The target was the GyrI-like small molecule binding domain-containing protein of Glaciihabitans arcticus.

Target sequence: MSMADLTLPVVAHRESEHYVGIAAKVAIADFGTETPKHFDELAAWAKDHGVQPGLEFIKYDVIDMAGVLSMVFCVVTESAVEGDDRVVAGVLPAGDYGTTTLTGTVDEVFDATAVLVGWAKERGVEWDAADTAEGHAFVSRIERYHTGPGENPEVVEIAIKTR

Starting nanobody, numbered sequentially along the chain: QVQLVESGGGLVQAGGSLRLSCAASGITFEYTVVAWYRQDPGKQRALVARIFSSGSTDYDDSVKGRFTISRDNAKNTVHLQMNSLKPEDTAVYYCNAFNAFYLGSYWGQGTQVTVSS

Here is the predicted structure of the unmutated complex.
């Protein structure tokens, strides 16, 4: 990994958080092109509905073994916000998360995730996830962006809820 | 179903070269960390070389300068170029892949490398 900086992985308690987001099914091959579209759409929706957005994050709900991602492209909200037919509202659960923060580039996020998971496996950490008919489902797995698009270095927080 | 198939092993004289290949089906190597491990009889598998999805590489000290790991995402393959081979390099070599989306780790069945003096 040519990482500029990766915080030491930890298991840390996180409080619950409100969010709104756009749910989508995205093929792995299309991940890079689809992500900006959904965040742009959500930003427009938030503006139109008077919602003050917090930090953007991706929530990975179900990973199909054929390579289709059931994802939610989200922003944090300070309080509960009502969604509609297009935008879902939700709460990230409180609890313990395996977490690390990358300072580098977004294309290094998946390598940083590999480091976190390798660290967790050696320590006997189990993710709050399960195999289902639709794929590998996560209770709460997120990538949170602390920097804007195109900023260098980028700061990306990776957190996966443990059992 | 995910399968990793190693090839390119065999018998070679000391000082010679081999090129190992790992081909995947059921997943793509894009967004994966791929590694070669070796296993000696009665021992745990040991990391030889690793290539991250970003292209960054990591090598065991004993093979630095002699082995080169590379990936070809278009062909869904990873290679280990093994140069200046020594009898001590004799082992079964395994391809391992970790996919950051699935959080899944997969192993091939191994390929034998034998280096004669």
């Amino acid at each position: 990994m040519s990482m500029a900086d990766l915080t030491l992985p930890v298991v840390a308690h996180r409080e619950s958080e409100h969010y709104v987001g756009i749910a989508a099914k995205v093929a792995i091959a299309d991940f890079g092109t689809e992500t900006p579209k959904h965040f742009d759409e959500l930003a427009a929706w938030a503006k139109d509905h008077g919602v003050q957005p917090g930090l953007e994050f991706i929530k990975y709900d179900v990973i199909d073994m054929a390579g289709v991602l059931s994802m939610v492209f989200c922003v944090v909200t300070e309080s509960a916000v009502e969604g509609d037919d297009r935008v879902v509202a939700g709460v990230l659960p409180a609890g313990d998360y395996g977490t690390t923060t990358l300072t580098g580039t977004v294309d290094e996020v998946f390598d940083a995730t590999a480091v976190l998971v390798g660290w967790a496996k050696e320590r006997g950490v189990e993710w709050d996830a399960a195999d289902t008919a639709e794929g590998h489902a996560f209770v709460s797995r997120i990538e949170r962006y602390h920097t804007g698009p195109g900023e260098n270095p980028e700061v990306v927080e990776i957190a996966i809820k443990t059992r | 179903q995910v399968q990793l198939v190693e090839s390119g092993g065999g018998l070679v004289q000391a000082g010679g070269s081999l090129r190992l290949s790992c081909a995947a089906s059921g997943i793509t190597f894009e967004y994966t960390v791929v590694a070669w491990y070796r296993q000696d009889p009665g021992k745990q598998r040991a990391l030889v070389a690793r290539i991250f999805s970003s292209g960054s590489t990591d090598y065991d000290d004993s093979v630095k300068g002699r082995f080169t790991i590379s990936r070809d995402n278009a062909k869904n393959t990873v290679h280990l170029q093994m140069n200046s081979l020594k009898p001590e390099d004799t082992a079964v070599y395994y391809c391992n892949a970790f996919n950051a989306f699935y959080l899944g780790s997969y192993w091939g069945q191994g390929t034998q490398v034998t280096v004669s003096s």

All structures and binding effects described here were predicted by computation, and none was measured experimentally.

## Trial 1: Tyr102

The starting nanobody, serving as the current lead, received phenylalanine in place of Tyr102 in CDR3. The tyrosine had rested against the target's Ile63 and Met65 and hydrogen-bonded to the Met65 backbone. With this change, the predicted association with the target seemed to deteriorate. The variant could not be placed reliably. Phenylalanine keeps the ring but lacks the hydroxyl, so the hydrogen bond probably mattered.

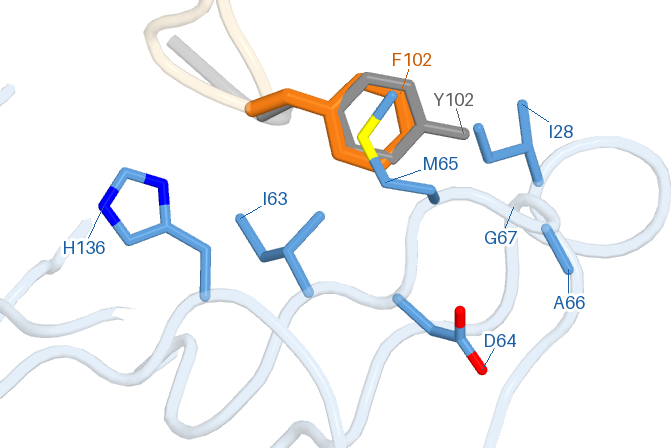
Phenylalanine in place of Tyr102 near the target's Ile63, Asp64 and Met65, with the old side chain gray, the new one orange and target residues blue. Dashes in these pictures mark polar contacts in a single prediction; only those that persist from model to model count as bonds in the text.

## Trial 2: Phe52

Arginine was tried in place of Phe52, a CDR2 residue lying against the target's Asp111. Our model estimated that this diminished binding, and it found no dependable pose. Although arginine could in principle pair with aspartate, a flexible, charged chain may have been a poor substitute for a flat packing surface.

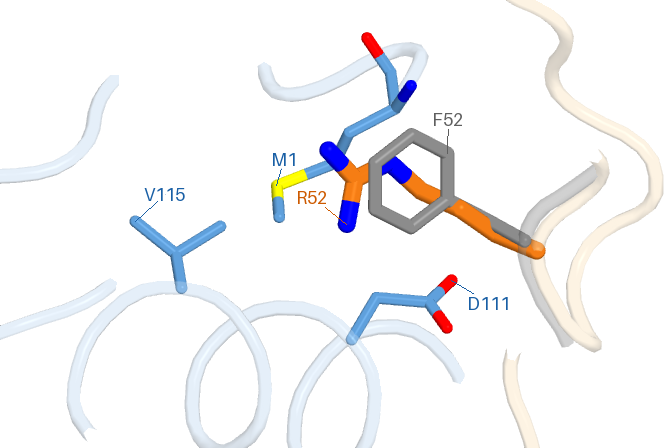
Arginine in place of Phe52, overlaid on the earlier pose beside the target's Met1, Asp111 and Val115.

## Trial 3: Ser54 and Leu103

This trial combined glycine in place of Ser54 with valine in place of Leu103. The serine, in CDR2, had hydrogen-bonded to the target's Asp111, while the leucine, in CDR3, had touched its Val117, Phe138 and Arg141. When introduced together, the changes were predicted to impair binding. The pose was uncertain. Glycine removes a hydroxyl and valine shortens a hydrophobic side chain, and either loss could have been responsible.

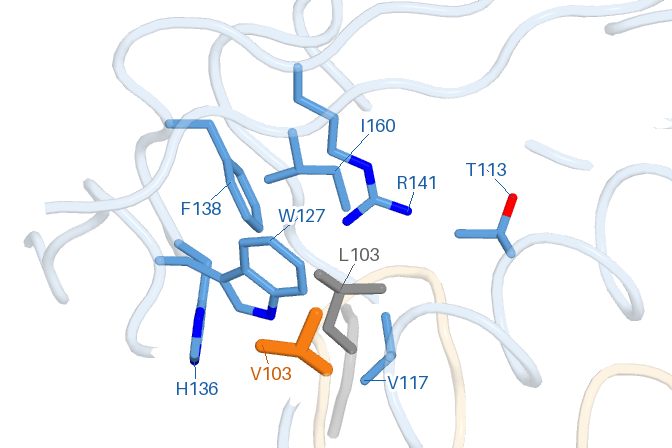
Valine in place of Leu103, with the target's Val117, Phe138 and Arg141.

## Trial 4: Phe101

Glutamine went in place of Phe101 in CDR3. The ring had sat among the target's Tyr60, Leu69 and Phe110, with the residue's backbone hydrogen-bonded to Arg141. If this change were made, the prediction ran, binding would be far poorer. No trustworthy pose emerged. A polar amide was probably ill suited to this hydrophobic, largely aromatic cluster.

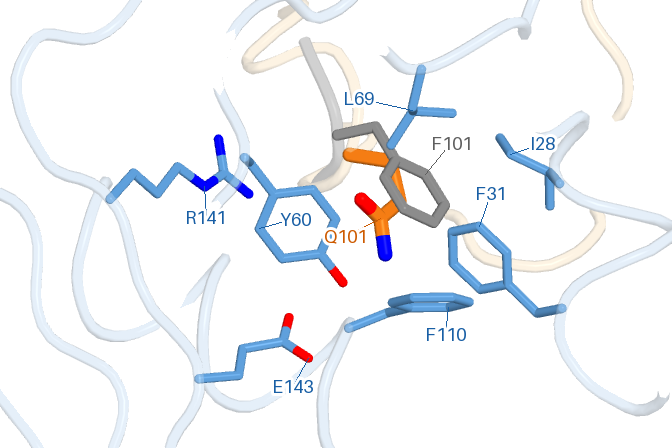
Glutamine in place of Phe101, among the target's Tyr60, Leu69, Phe110 and Arg141.

## Trial 5: Val33

Isoleucine was put in place of Val33, a CDR1 residue that only grazed the target's Asp111 and Ala114. Taken alone, this variant was expected to bind less tightly than the current lead, and its placement was unreliable. The faint original contacts did not explain the result, though there may have been no room for an extra carbon.

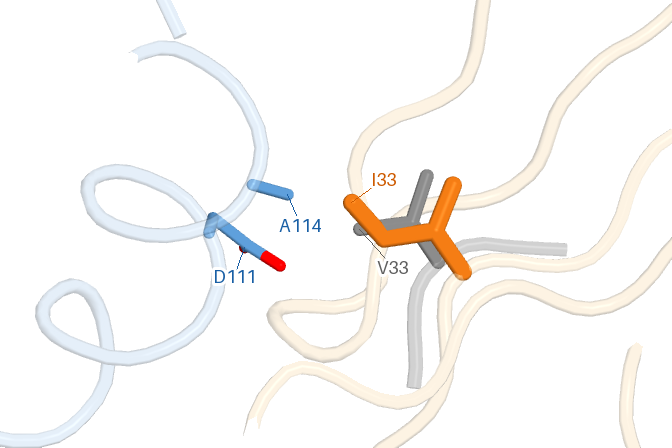
Isoleucine in place of Val33, near the target's Asp111 and Ala114.

## Trial 6: Phe52 and Ala100

The binder received tryptophan in place of Phe52 and valine in place of Ala100. Phe52 had touched the target's Asp111, while Ala100, in CDR3, had touched Phe110 and made a backbone hydrogen bond to Arg141. Together, the changes increased the predicted affinity, and the variant became the current lead.

Trp52 stayed against Asp111 and also reached the target's Met1 and Val115, while Val100 kept the alanine's contacts. The broader ring offered a plausible explanation, but valine also added nonpolar bulk, and neither change was tested alone.

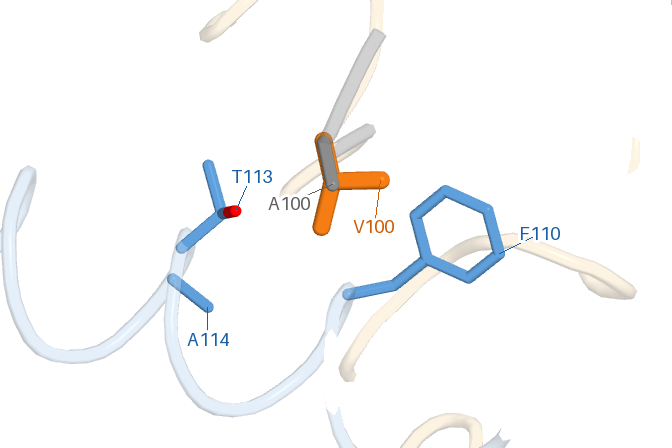
Valine in place of Ala100, beside the target's Phe110, Thr113 and Ala114.

## Trial 7: Ser105

Glutamate was introduced in place of Ser105, a CDR3 residue with no lasting contact with the target. With this change, the modelled association seemed to improve, and it was carried forward. Glu105 formed a salt bridge with the target's Lys121. The longer, negatively charged side chain apparently added an interaction without sacrificing an existing one.

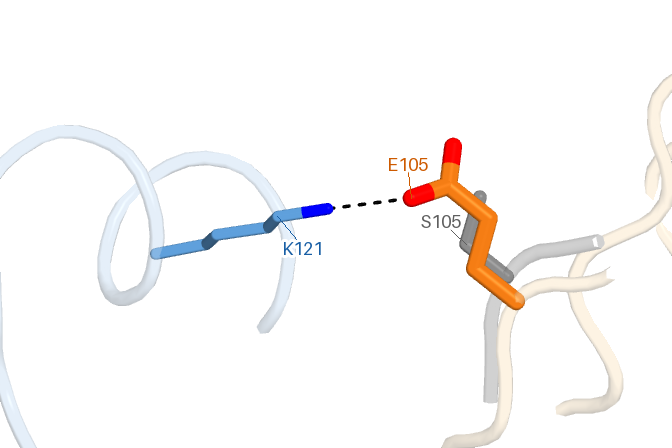
Glutamate in place of Ser105, with the target's Lys121.

## Trial 8: Phe98

Alanine was tried in place of Phe98, which lay in CDR3 against the target's helical residues Ala114 and Val117. Our model estimated that this diminished binding. Ala98 made no persistent contact. The binder's Val100 gained the target's Thr113 and Ala114, and Leu103 gained Trp127, but these apparently did not make up for the lost hydrophobic bulk.

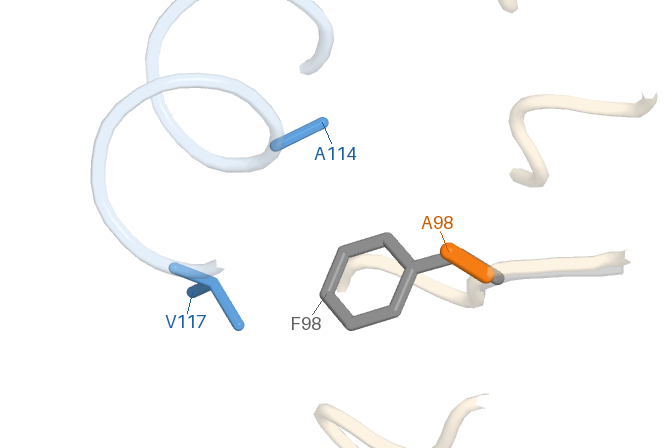
Alanine in place of Phe98, facing the target's Ala114 and Val117.

## Trial 9: Leu103

Histidine went in place of Leu103, which had nestled against the target's Val117, Phe138 and Arg141. When introduced into the binder, it was predicted to impair binding severely, and no reliable pose was found. A rigid, polar ring probably fitted this site less well than leucine did. The earlier valine variant, though it carried a second change, was consistent with a need for both length and nonpolar character.

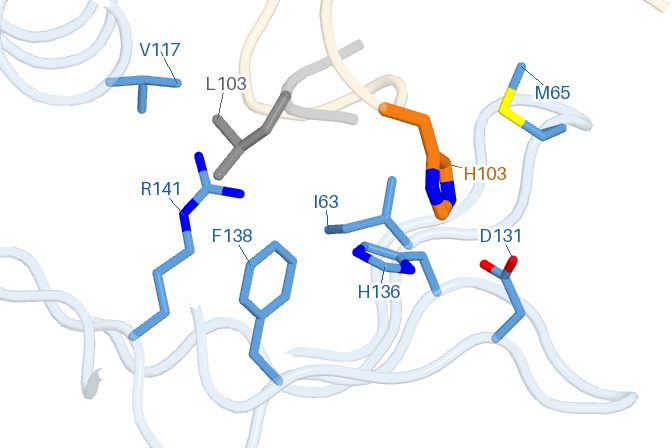
Histidine in place of Leu103, overlaid on the earlier pose near the target's Val117, Phe138 and Arg141.

## Trial 10: Ser54

Arginine was put in place of Ser54, whose backbone and side chain had both hydrogen-bonded to the target's Asp111. With this change made, binding was likely to be far poorer, by the model's estimate. Arg54 lay against the target's Asp107 and Glu108 and formed salt bridges with them, but the bonds to Asp111 were gone. Exposed salt bridges often contribute little because water competes for the charges, and these seemed a poor exchange for serine's close fit.

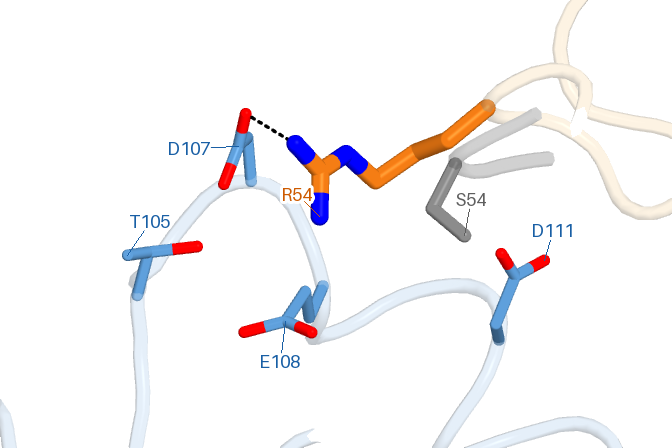
Arginine in place of Ser54, with the target's Asp107, Glu108 and Asp111.

## Trial 11: Phe98

The binder received leucine in place of Phe98, the ring covering the target's Ala114 and Val117. Taken alone, this variant was expected to bind about as tightly as the current lead, which was retained. Leu98 kept both contacts, and the binder's Val100 also touched Ala114. Set beside the alanine result, this suggested that the position needed hydrophobic bulk but not necessarily an aromatic ring.

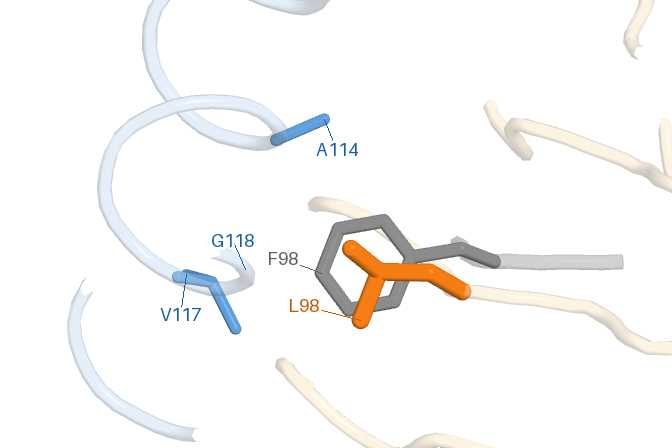
Leucine in place of Phe98, against the target's Ala114 and Val117.

## Trial 12: Ser53

Leucine was tried in place of Ser53, a CDR2 residue hydrogen-bonded to the target's Asp111 through backbone and side chain. Within the binder, the change left the computed affinity essentially unaltered, and it was not kept. Leu53 preserved the backbone bond and leaned on the target's Phe110. The new hydrophobic contact may have roughly offset the loss of the hydroxyl.

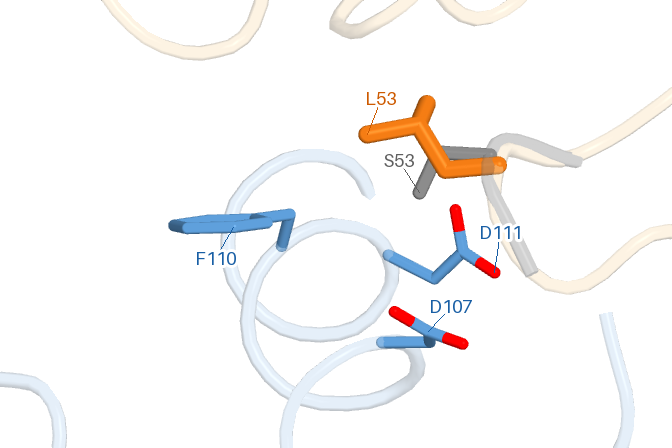
Leucine in place of Ser53, near the target's Phe110 and Asp111.

## Trial 13: Ser53

Isoleucine went in place of the same Ser53, still hydrogen-bonded to the target's Asp111. With this change, the predicted association seemed to improve, and the variant became the current lead. Like leucine, Ile53 kept the backbone bond and touched the target's Phe110, and the binder's Val100 now met Thr113. The contacts at position 53 did not explain the advantage over leucine, though branching closer to the backbone may have given a snugger fit.

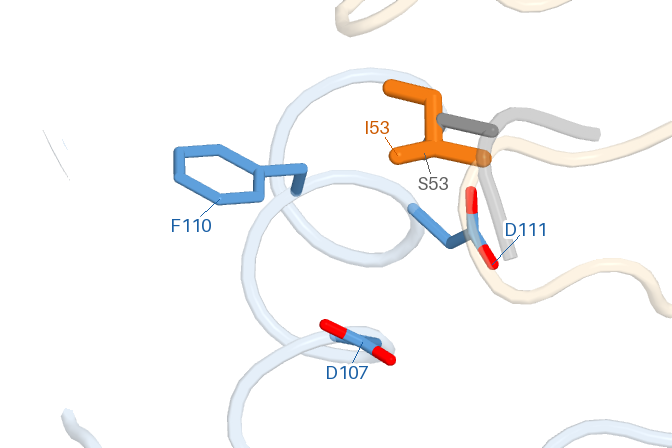
Isoleucine in place of Ser53, near the target's Phe110 and Asp111.

## Trial 14: Tyr31

Leucine was put in place of the binder's Tyr31, which reached from CDR1 to the target's Ile28, Phe31 and Phe110. Our model estimated that this diminished binding. Leu31 kept Ile28 and Phe110 but missed the target's Phe31. CDR3 contacts also shifted, with Leu103, for example, exchanging the target's Arg141 for Trp127. The smaller side chain probably could not span the patch as the ring had.

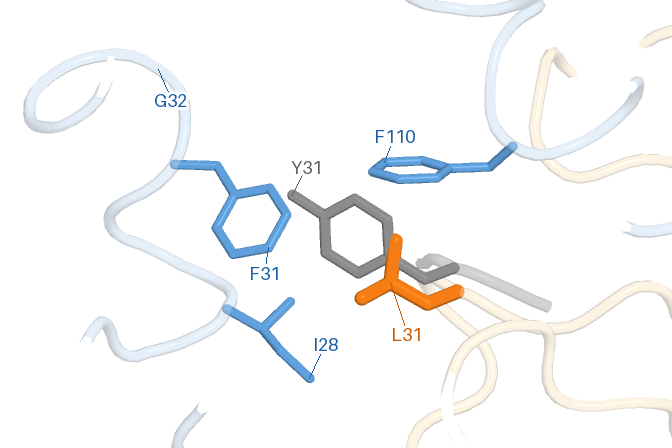
Leucine in place of Tyr31, with the target's Ile28, Phe31 and Phe110.

## Trial 15: Phe98

Leucine in place of Phe98 was tried again, now alongside Ile53, with the ring still resting on the target's Ala114 and Val117. When introduced into this binder, it had no clear effect on predicted binding, and the current lead stood. Leu98 held both contacts, while Leu103 additionally touched the target's Trp127. Either large hydrophobic residue again seemed adequate.

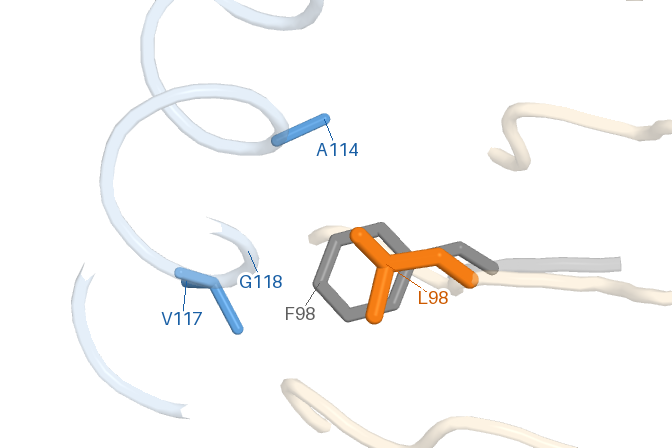
Leucine in place of Phe98 in the Ile53 binder, beside the target's Ala114 and Val117.

## Trial 16: Tyr31

Aspartate went in place of the binder's Tyr31, the partner of the target's Ile28, Phe31 and Phe110. If this change were made, binding was projected to be far poorer. The nanobody adopted a different pose, in which Asp31 merely brushed the target's Val117. Burying a short, charged side chain against nonpolar residues is costly, which may have disfavored the original arrangement.

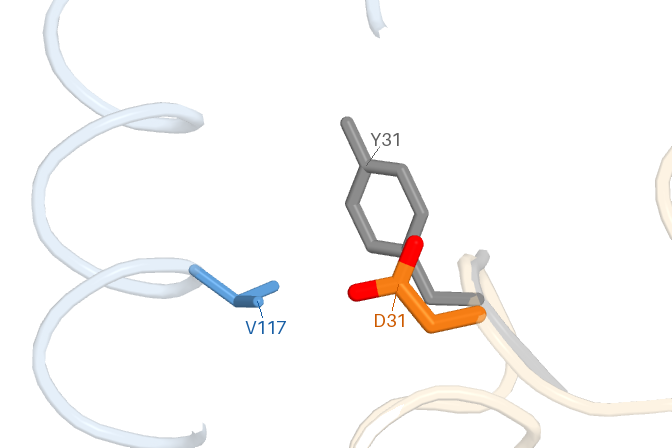
Aspartate in place of Tyr31 near the target's Val117, with the previous binder overlaid on the new pose.

## Trial 17: Phe101 and Tyr102

This trial paired leucine in place of Phe101 with phenylalanine in place of Tyr102. In the current lead, Phe101 touched the target's Ile28, Phe31, Tyr60, Leu69 and Phe110 and made a backbone bond to Arg141. Tyr102 touched Ile28, Ile63 and Met65 and hydrogen-bonded to the Asp64 backbone. The double variant was expected to bind less tightly than the current lead.

Leu101 kept the Arg141 bond and gained Ile63 but lost Phe31, Tyr60 and Leu69. Phe102 stayed near Ile63, Asp64 and Met65 without the hydrogen bond. Both losses were plausible causes, although only the change at 102 had been tested alone.

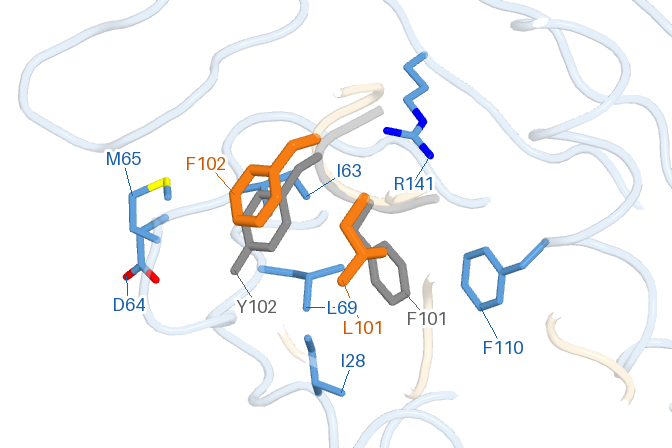
Leucine in place of Phe101 and phenylalanine in place of Tyr102, among the target's Ile28, Ile63, Asp64, Met65, Leu69 and Phe110.

## Trial 18: Tyr31 and Val100

The binder received lysine in place of Tyr31 and alanine in place of Val100. The tyrosine had covered the target's Ile28, Phe31 and Phe110, while the valine had touched Phe110 and Thr113 and made a backbone bond to Arg141. Together, the changes sharply decreased the predicted affinity.

Lys31 lost the target's Phe31. Ala100 kept Thr113 and the backbone bond but exchanged Phe110 for Ala114, and the binder's Phe101 and Leu103 lost Ile28 and Arg141, respectively. A charge in the hydrophobic patch and thinner packing at position 100 could each have contributed.

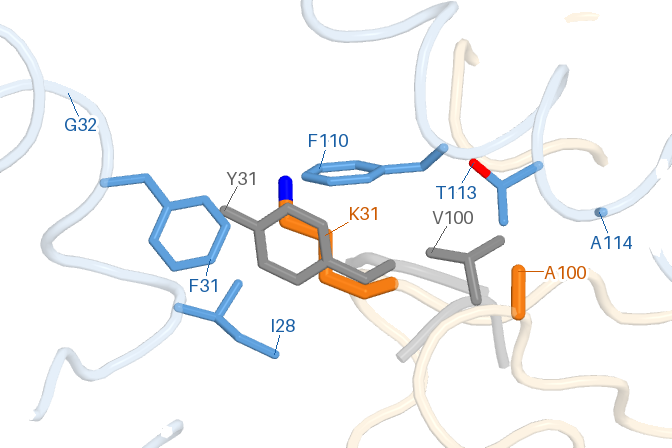
Lysine in place of Tyr31 and alanine in place of Val100, with the target's Ile28, Phe31, Phe110, Thr113 and Ala114.

## The resulting design

The best design overall came from trial 13 and carried Trp52, Ile53, Val100 and Glu105. It was predicted to bind far better than the starting nanobody, and its interface was modelled with confidence.

Final sequence: QVQLVESGGGLVQAGGSLRLSCAASGITFEYTVVAWYRQDPGKQRALVARIWISGSTDYDDSVKGRFTISRDNAKNTVHLQMNSLKPEDTAVYYCNAFNVFYLGEYWGQGTQVTVSS

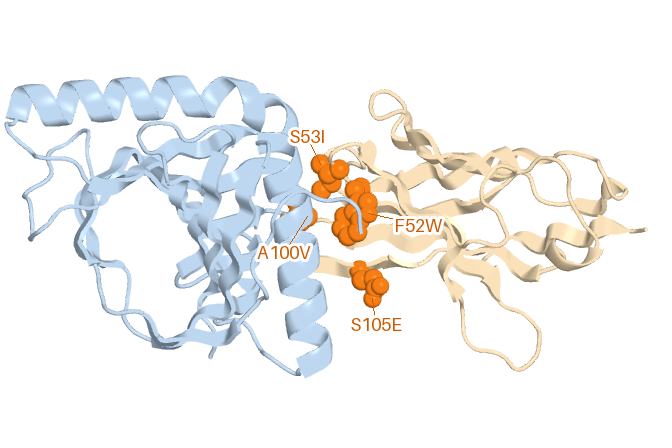
The whole final complex, with the target pale blue, the binder pale orange and the side chains that differ from the start shown as orange spheres.

The predictions favored a binder that covered the hydrophobic surface around the target's Phe110 with aromatic rings at positions 31 and 101, supported by isoleucine at 53. Tryptophan at 52 and valine at 100 were favored as a pair. Along the target's Ala114 and Val117, position 98 needed phenylalanine or leucine, while leucine at 103 suited the site formed by Val117, Phe138 and Arg141.

The favored polar contacts were specific: the binder's Ser54 with the target's Asp111, Tyr102 with the target backbone around Asp64 and Met65, and Glu105 with Lys121. Backbone bonds from position 53 to Asp111 and from 100 and 101 to Arg141 accompanied them.

The predictions argued against charged or polar replacements at 31, 101 and 103, shrinking 98 to alanine, enlarging Val33 and removing the hydroxyl of Tyr102. They also disfavored arginine at 52 or 54, despite the acidic target residues nearby.